Side-chain substitutions in a minibinder for an Aspergillus serine hydrolase

The target was a serine hydrolase domain-containing protein from Aspergillus.

Target sequence: MPRYQPPGTIIEGSSENLLTTCGYKAALRYELGERHTFDFVEGTVPWEASAESIVETGEATYAYCDPHQPQSCLQAVQDLERYLRGKGPYDGVMAFSLGTSIALTILIDHARKRGMQEPPFKVAVLFSNPGKPYDMEFLRLGRIEPCDPQPIISIPTAHVWGSADPLNEKASLAPGYCKENKSVFVHKGGHQIPTAAGEVVVMGNVIHRAMGQA

Starting binder sequence: MLKFKELEIKIKVGKFEADFSIDILEDYSKENYEFEVKFPKGSDVPIVEIKDKDGEMVPSAAFSEKSKGLISDLSDEEKEELKEKIEEKIEEAN

The predicted pose of the binder on its target:
């Protein structure tokens, strides 16, 4: 009788500034198989919360943070850290877009403080990184100062982005923060998690390779 | 459904040294597909872009298990040398 359940993976399920439940999560989950437990963390910051008059559709949109507001970004990182302590441990993180920037921020801050000791995740799967992660020391001082790429993250990583994504050059920065055991899959789509059968198979291979090295 | 084989490449150019694996179509032929090696900014993992005869991108992935140095630190001449060496390895595998 097992005494230990495998930890889950955290997934951000939104395109750039929207909270979505989309079919691409189902296809990816099917490809990864039933051996993984997933815990979903949704964004809680209303998109356009500073100007409610901008959105008149009646449909709410959410992001993890307002990426231009230091306190919003700091709160997002601290909330995720608190969530990990309360609900963890997790084997890995699977993050999309702004969630990728938050995950990288946590991983870099941890590596700077503790090196390879007790990483918050054993593996990271990073989709469509939209920009540089934050420097937590400056963020705590109320400043947005991005980290330049430096290979400091020691866990295995998988990186996925679209060649048609307007942000593809920013997405390609993510492997530069990571040491060994990293993989890259560039698909033909935009700012999205791909759902075409051939692309889902390659994503599955990339993710399983990273998990196997964890 | 597309099937892939893994091509292992060990390479050193200037200060950059790496062990790569690239997923390539099992039936890849230079005459049926075109490929281009790219070096995205900030990445030390080369990307092999494969296109079919209609110019459509075909899925492929690259894996780096070990690396020293950064591709971004290489001169343009060293990047071209790295590209040529990777292309030679891909051609040899066919």
């Amino acid at each position: 009788m097992p005494r230990y359940q495998p930890p889950g993976t955290i997934i951000e399920g939104s395109s750039e500034n929207l909270l979505t439940t989309c079919g691409y999560k189902a296809a990816l989950r099917y490809e990864l198989g039933e051996r993984h437990t997933f815990d979903f963390v949704e964004g809680t910051v209303p998109w356009e919360a500073s100007a409610e008059s901008i959105v008149e559709t009646g449909e709410a949109t959410y992001a993890y943070c307002d990426p231009h507001q230091p306190q919003s970004c700091l709160q997002a990182v601290q909330d995720l850290e608190r969530y990990l302590r309360g609900k963890g441990p997790y084997d890995g993180v699977m993050a999309f877009s702004l969630g990728t920037s938050i995950a990288l921020t946590i991983l870099i801050d941890h590596a700077r403080k503790r090196g390879m000791q007790e990483p918050p995740f054993k593996v990271a799967v990073l989709f469509s990184n939209p920009g540089k992660p934050y420097d937590m020391e400056f963020l705590r001082l109320g400043r947005i100062e991005p980290c330049d790429p430096q290979p400091i993250i020691s866990i295995p990583t998988a990186h996925v982005w679209g060649s048609a994504d307007p942000l593809n050059e920013k997405a390609s920065l993510a492997p530069g923060y990571c040491k060994e055991n990293k993989s890259v899959f560039v698909h033909k789509g935009g700012h999205q998690i791909p759902t075409a059968a051939g692309e889902v198979v390659v994503m599955g291979n990339v993710i399983h390779r990273a998990m196997g090295q964890a | 459904m597309l099937k892939f084989k893994e091509l292992e490449i060990k390479i050193k150019v200037g200060k950059f040294e790496a062990d790569f694996s690239i997923d390539i179509l099992e039936d890849y032929s230079k005459e049926n597909y075109e490929f281009e090696v790219k070096f995205p900014k900030g990445s030390d993992v080369p990307i092999v872009e494969i296109k079919d005869k209609d110019g459509e991108m075909v899925p492929s992935a690259a894996f780096s298990e070990k690396s020293k140095g950064l591709i971004s630190d290489l001169s343009d001449e060293e990047k071209e040398e790295l590209k040529e060496k990777i292309e030679e390895k891909i051609e040899e595998a066919n």

All structures and effects on binding described here were computed, and none has been checked by experiment.

The first variant, E6M, replaced a binder glutamate that formed a salt bridge with target R209. The calculation disfavored it. Methionine only grazed the arginine, and the loss of the complementary charge was the likely cost.

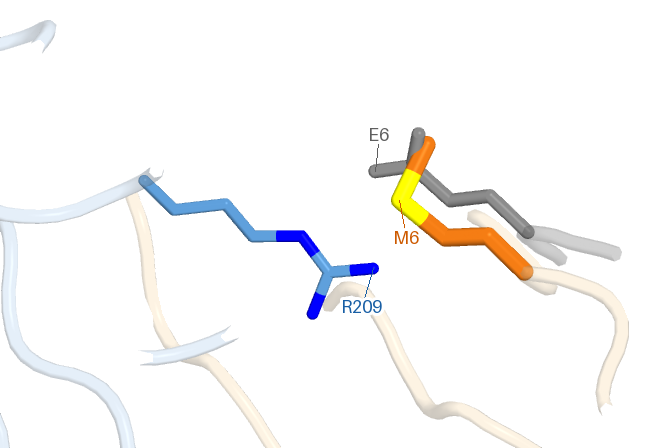
E6M near target R209, with the old side chain in gray, the new one in orange and target residues in blue. Each close-up shows one of several predicted models, with close polar atoms joined by dashes; the text counts only contacts that most of the models share.

E56V changed a binder loop residue that lay at the edge of contact with target K188. This substitution was expected to hurt binding. Valine remained just as peripheral, while binder E65 lost its backbone hydrogen bond with target N181. Removing a negative charge near the lysine may have contributed.

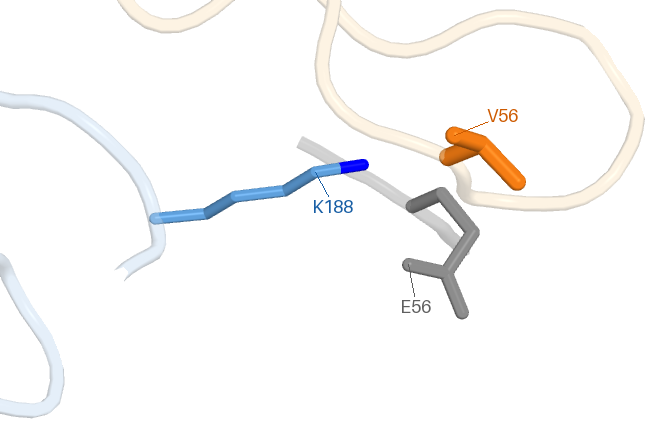
E56V beside target K188.

Binder A61 rested against target F185, and A61W put a large aromatic ring in its place. The variant was strongly disfavored by the calculation. Tryptophan reached target V202, N205 and V206 as well as F185, but binder P59 lost contact with target E199. Despite the added contacts, the ring was probably too bulky to let its neighbors sit well.

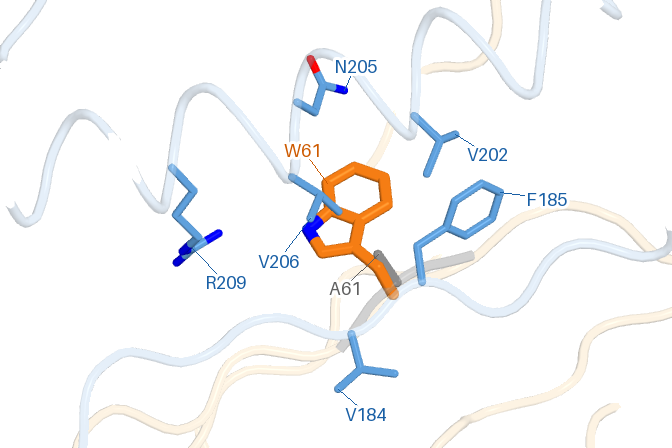
A61W with target F185, V202, N205 and V206.

E6Q/P40D/A61V altered the binder's salt bridge to target R209, the proline lying against target W161 and S172, and the alanine on target F185. Together, these changes were expected to hurt. Q6 scarcely reached R209, D40 hydrogen-bonded to S172 but left W161, and V61 added contact with target V206. Binder I47 also came away from target V184 and V186, and binder P59 from target V202. The lost salt bridge echoed E6M, although no single substitution could be blamed.

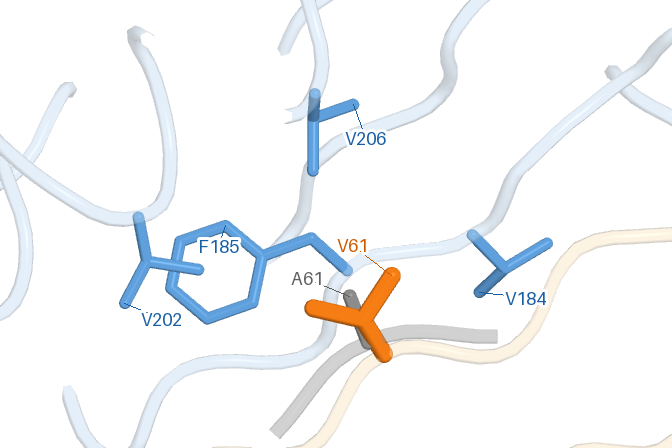
A61V with target V184, F185, V202 and V206.

In G42N/M57E/A61Q, the original glycine lay just within reach of target S172, L173 and G176, the methionine packed against target H187 and K188, and the alanine met target F185. The calculation disfavored this combination by a wide margin. N42 gained contact with L173, and E57 hydrogen-bonded to target S163 while staying on K188, but Q61 lost F185 and binder I47 lost target V184. The new interactions apparently did not compensate for poorer hydrophobic packing.

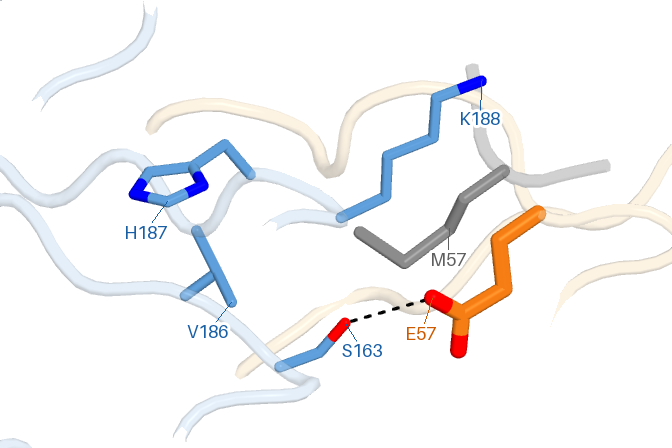
M57E with target S163, H187 and K188.

M57V/P59Y/K66N replaced the same methionine, a proline nestled against target F185, E199 and V202, and a lysine that brushed target E180. It was expected to hurt binding greatly, and the binder could no longer be placed reliably on the target. Fitting tyrosine into the space of a compact proline was one plausible difficulty, but the substitutions were not tested separately.

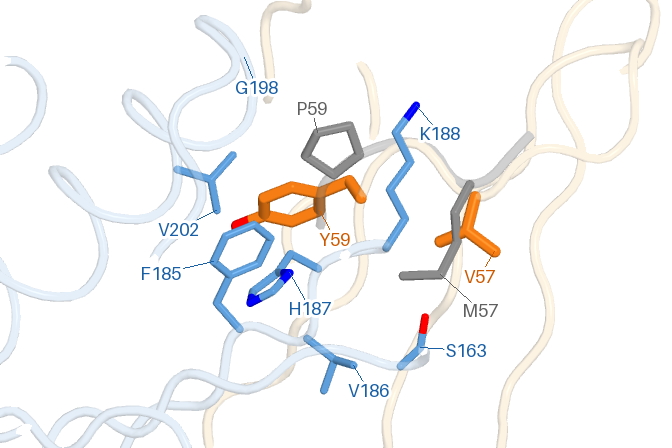
P59Y and M57V laid onto the earlier design's pose, near target F185, H187, K188 and V202.

Binder K41 hydrogen-bonded to target S172 through its backbone, and the next variant carried K41V. The calculation favored it, making it the best design so far. Valine kept the hydrogen bond, although binder F4 lost contact with target V202 and binder P40 with S172. The contacts did not explain the gain, but a short, branched side chain may have steadied the loop.

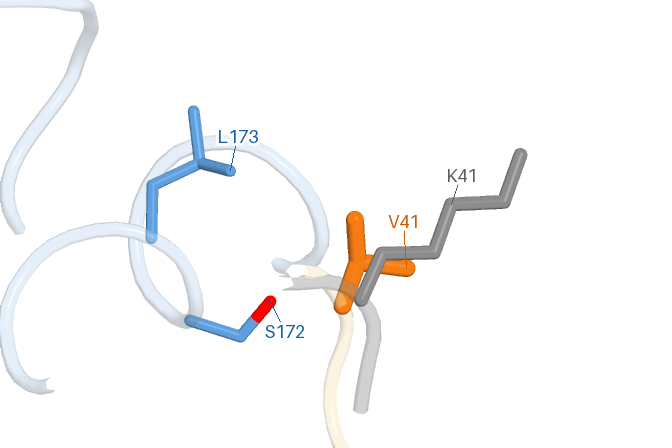
K41V beside target S172 and L173.

On this new background, S21Y/V45T/A61R changed a serine marginally in contact with target R209, a valine packed against target K182 and V184, and the alanine, now only lightly touching F185 and its neighbors. The variant was heavily disfavored, and no dependable binding pose emerged. Crowding by tyrosine or arginine, or a polar threonine at a hydrophobic contact, could each have been responsible.

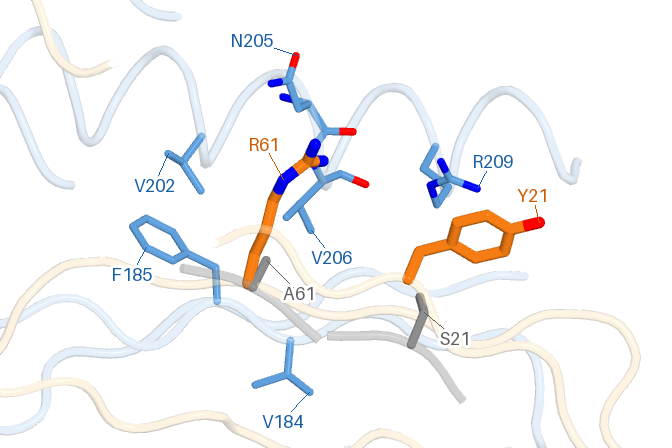
A61R and S21Y with target F185, V202, V206 and R209.

P40T removed the binder proline that lay against target W161. A large loss of binding was expected. Threonine sat against target S172 instead, and binder V41 lost its backbone hydrogen bond to that serine. Although binder I47 picked up contact with W161, the loop probably needed proline's rigid ring to hold its shape.

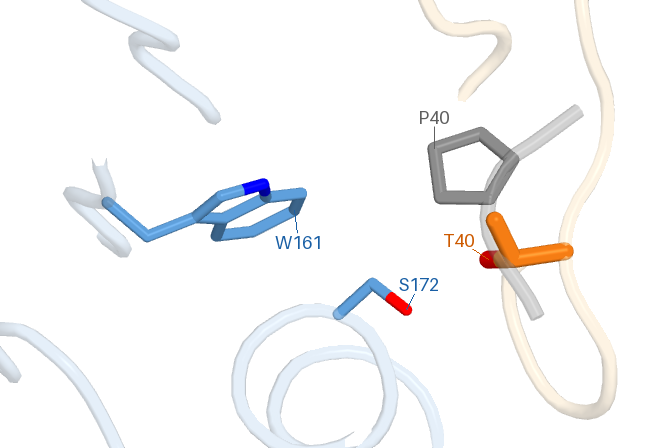
P40T with target W161 and S172.

I47V shortened a binder strand residue that contacted target V184 and V186. The calculation was essentially indifferent, and isoleucine was retained. Valine kept V184 but no longer reached V186, suggesting that this position tolerated a slightly smaller hydrophobic group.

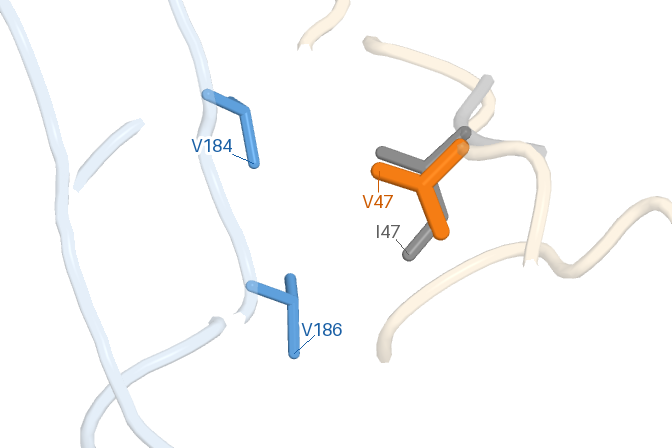
I47V with target V184 and V186.

P59A/S60T/S64G changed the proline on target F185 and V202, an adjacent serine with only glancing contacts, and a strand serine whose backbone hydrogen-bonded to target N181 and K182. The calculation strongly disfavored the combination, which yielded no credible pose. Glycine can make the same backbone bonds, but its flexibility may have loosened the strand, and the loss of proline may have added to the damage.

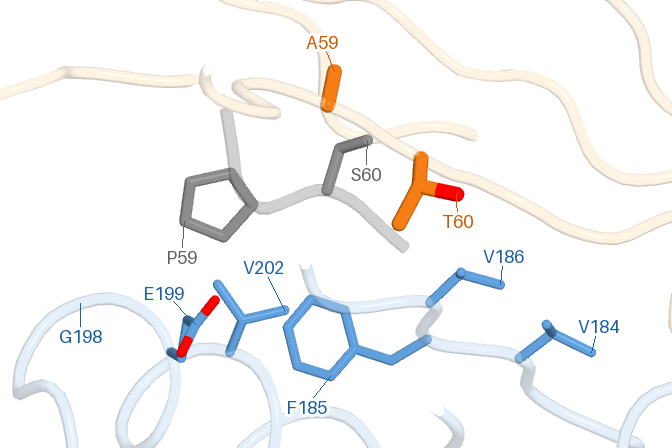
S60T and P59A laid onto the earlier design's pose, near target F185, V186 and V202.

E8K reversed the charge of a binder strand residue that had no persistent contact with the target. It was expected to help, and it joined K41V in the best design so far. Lysine also stayed clear of the target. However, backbone hydrogen bonding to target S172 passed from binder V41 to G42 and S43, and binder P59 gained contact with target G198. The benefit was presumably indirect, perhaps through altered electrostatics within the binder.

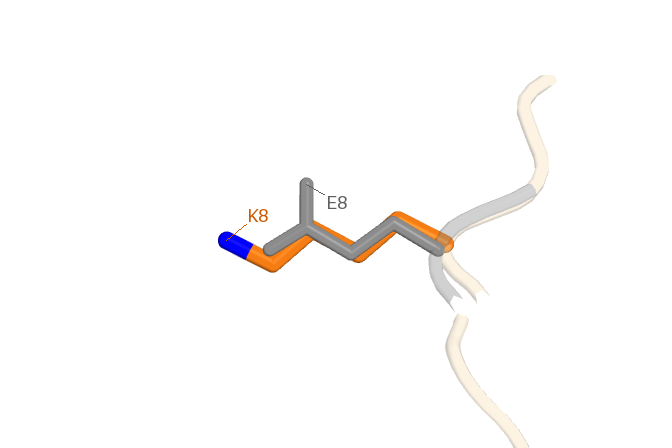
E8K, with no target residue close enough to be drawn.

D19N neutralized another binder strand residue without a lasting target contact. This variant was sharply disfavored by the calculation. Asparagine made no stable contact either, yet binder G42 and S43 lost their hydrogen bonds to target S172, and binder V41 left target E169. The aspartate may have supported the binder's own structure, though the contacts did not show how.

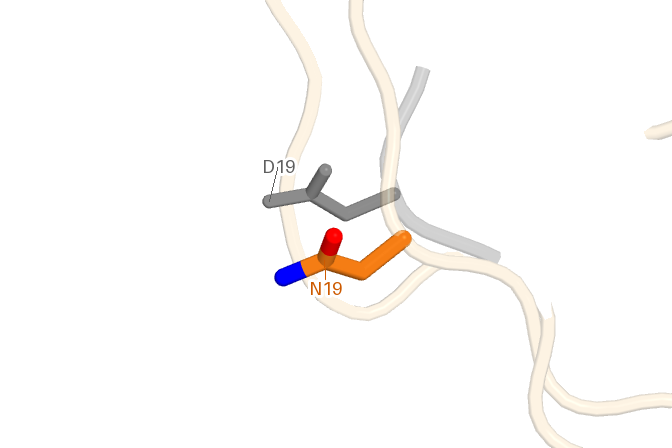
D19N, with no target residue near enough to be shown.

V41K restored the original lysine at a position where valine now packed against target E169. The reversion was expected to hurt considerably. Lysine formed no salt bridge with E169 and only skimmed target S172 and L173, while binder G42 and S43 lost their bonds to S172. A new salt bridge between binder D23 and target R209 did not rescue the variant. As with K41V, valine seemed to seat this loop better.

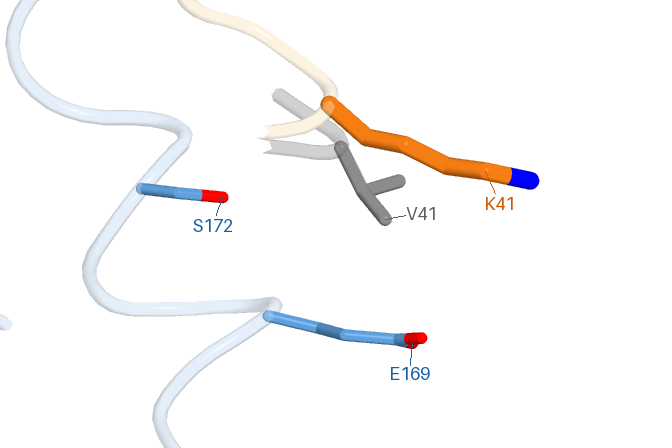
V41K with target E169 and S172.

F4L/M57L/L70N replaced the methionine on target K188 and two binder residues that were not in regular contact with the target. The calculation favored this set, and all three substitutions entered the best design so far. L57 preserved the packing on K188, while L4 and N70 remained off the interface. The hydrogen bond to target S172 returned from binder G42 and S43 to V41, and binder I47 lost target V184. These shifts offered no clear explanation, and the credit could not be assigned to one substitution.

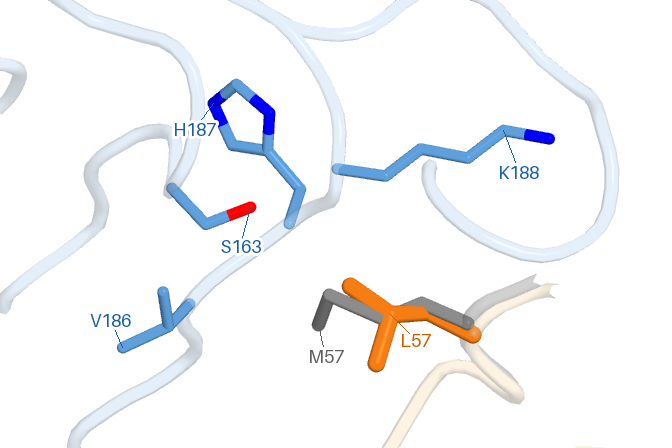
M57L with target S163, H187 and K188.

E65V altered a binder strand residue joined to target N181 by a backbone hydrogen bond. It was expected to be very harmful to binding. Valine lost that bond, binder P40 left target W161, and binder V41 lost both E169 and S172 on the target. New contacts from binder L4 and D23 appeared around target N205. Since valine normally suits strands, the pattern suggested a shift of the whole binder rather than poor strand propensity.

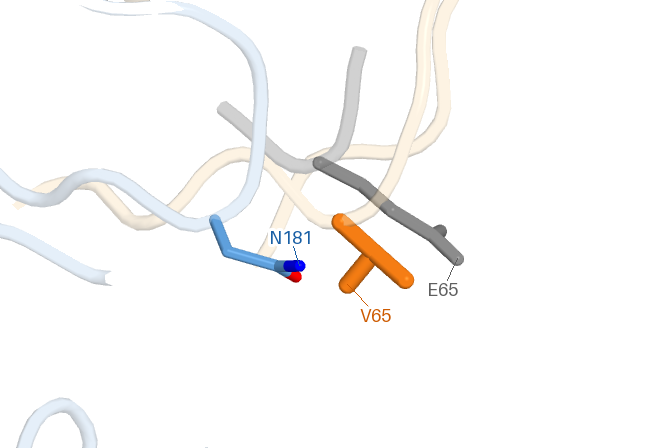
E65V beside target N181.

P40G exchanged the proline on target W161 for the most flexible residue. The calculation disfavored it. Glycine lost W161 and hardly met target S172, and binder V41 again let go of target E169 and S172, while binder L4 and D23 gained contacts around target N205. Like P40T, this result suggested that proline both supplied packing and organized the loop.

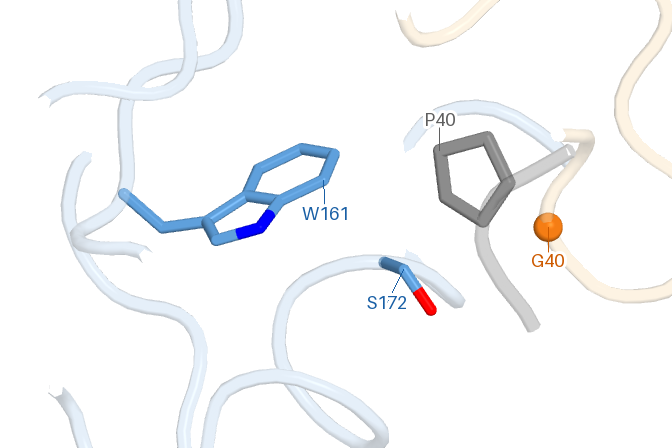
P40G with target W161 and S172.

The best design overall carried F4L/E8K/K41V/M57L/L70N. It was strongly favored over the starting binder by the calculation, and its interface was predicted with confidence.

Final binder sequence: MLKLKELKIKIKVGKFEADFSIDILEDYSKENYEFEVKFPVGSDVPIVEIKDKDGELVPSAAFSEKSKGNISDLSDEEKEELKEKIEEKIEEAN

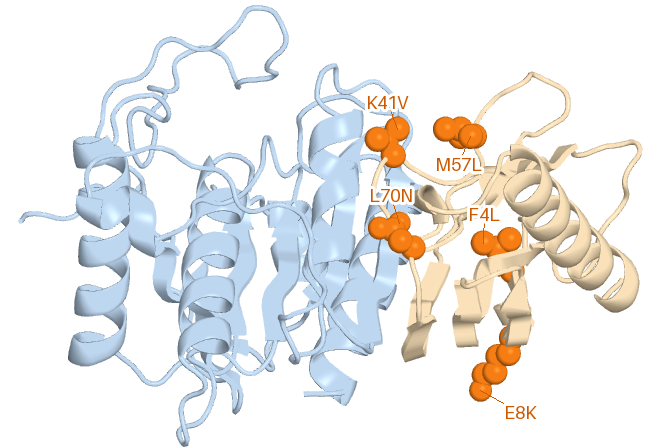
The final complex, with the target in pale blue, the binder in pale orange and side chains that differ from the start as orange spheres.

The predictions favored a binder that paired a strand with the target, using the backbones of binder A62, S64 and E65 against target V184, K182 and N181, with binder F63 lying across target S183, R209 and Q213. Compact nonpolar side chains surrounded this strand: binder P59 on target F185 and V202, V45 on target K182 and V184, isoleucine or valine at binder position 47, and L57 on target K188. In the loop facing target W161, E169 and S172, the calculation preferred proline at binder position 40 and valine at 41. Acidic binder residues E6, D44 and E56 complemented target R209, K182 and K188, respectively. Away from the interface, lysine was preferred at binder position 8 and aspartate at 19.

The predictions argued against removing the acids at binder positions 6, 56 and 65, replacing P40, or putting a bulky residue at 61, where every variant with a side chain larger than alanine fared worse. Added contacts were not expected to help when they came at the expense of the strand pairing or the loop's backbone hydrogen bonding to target S172.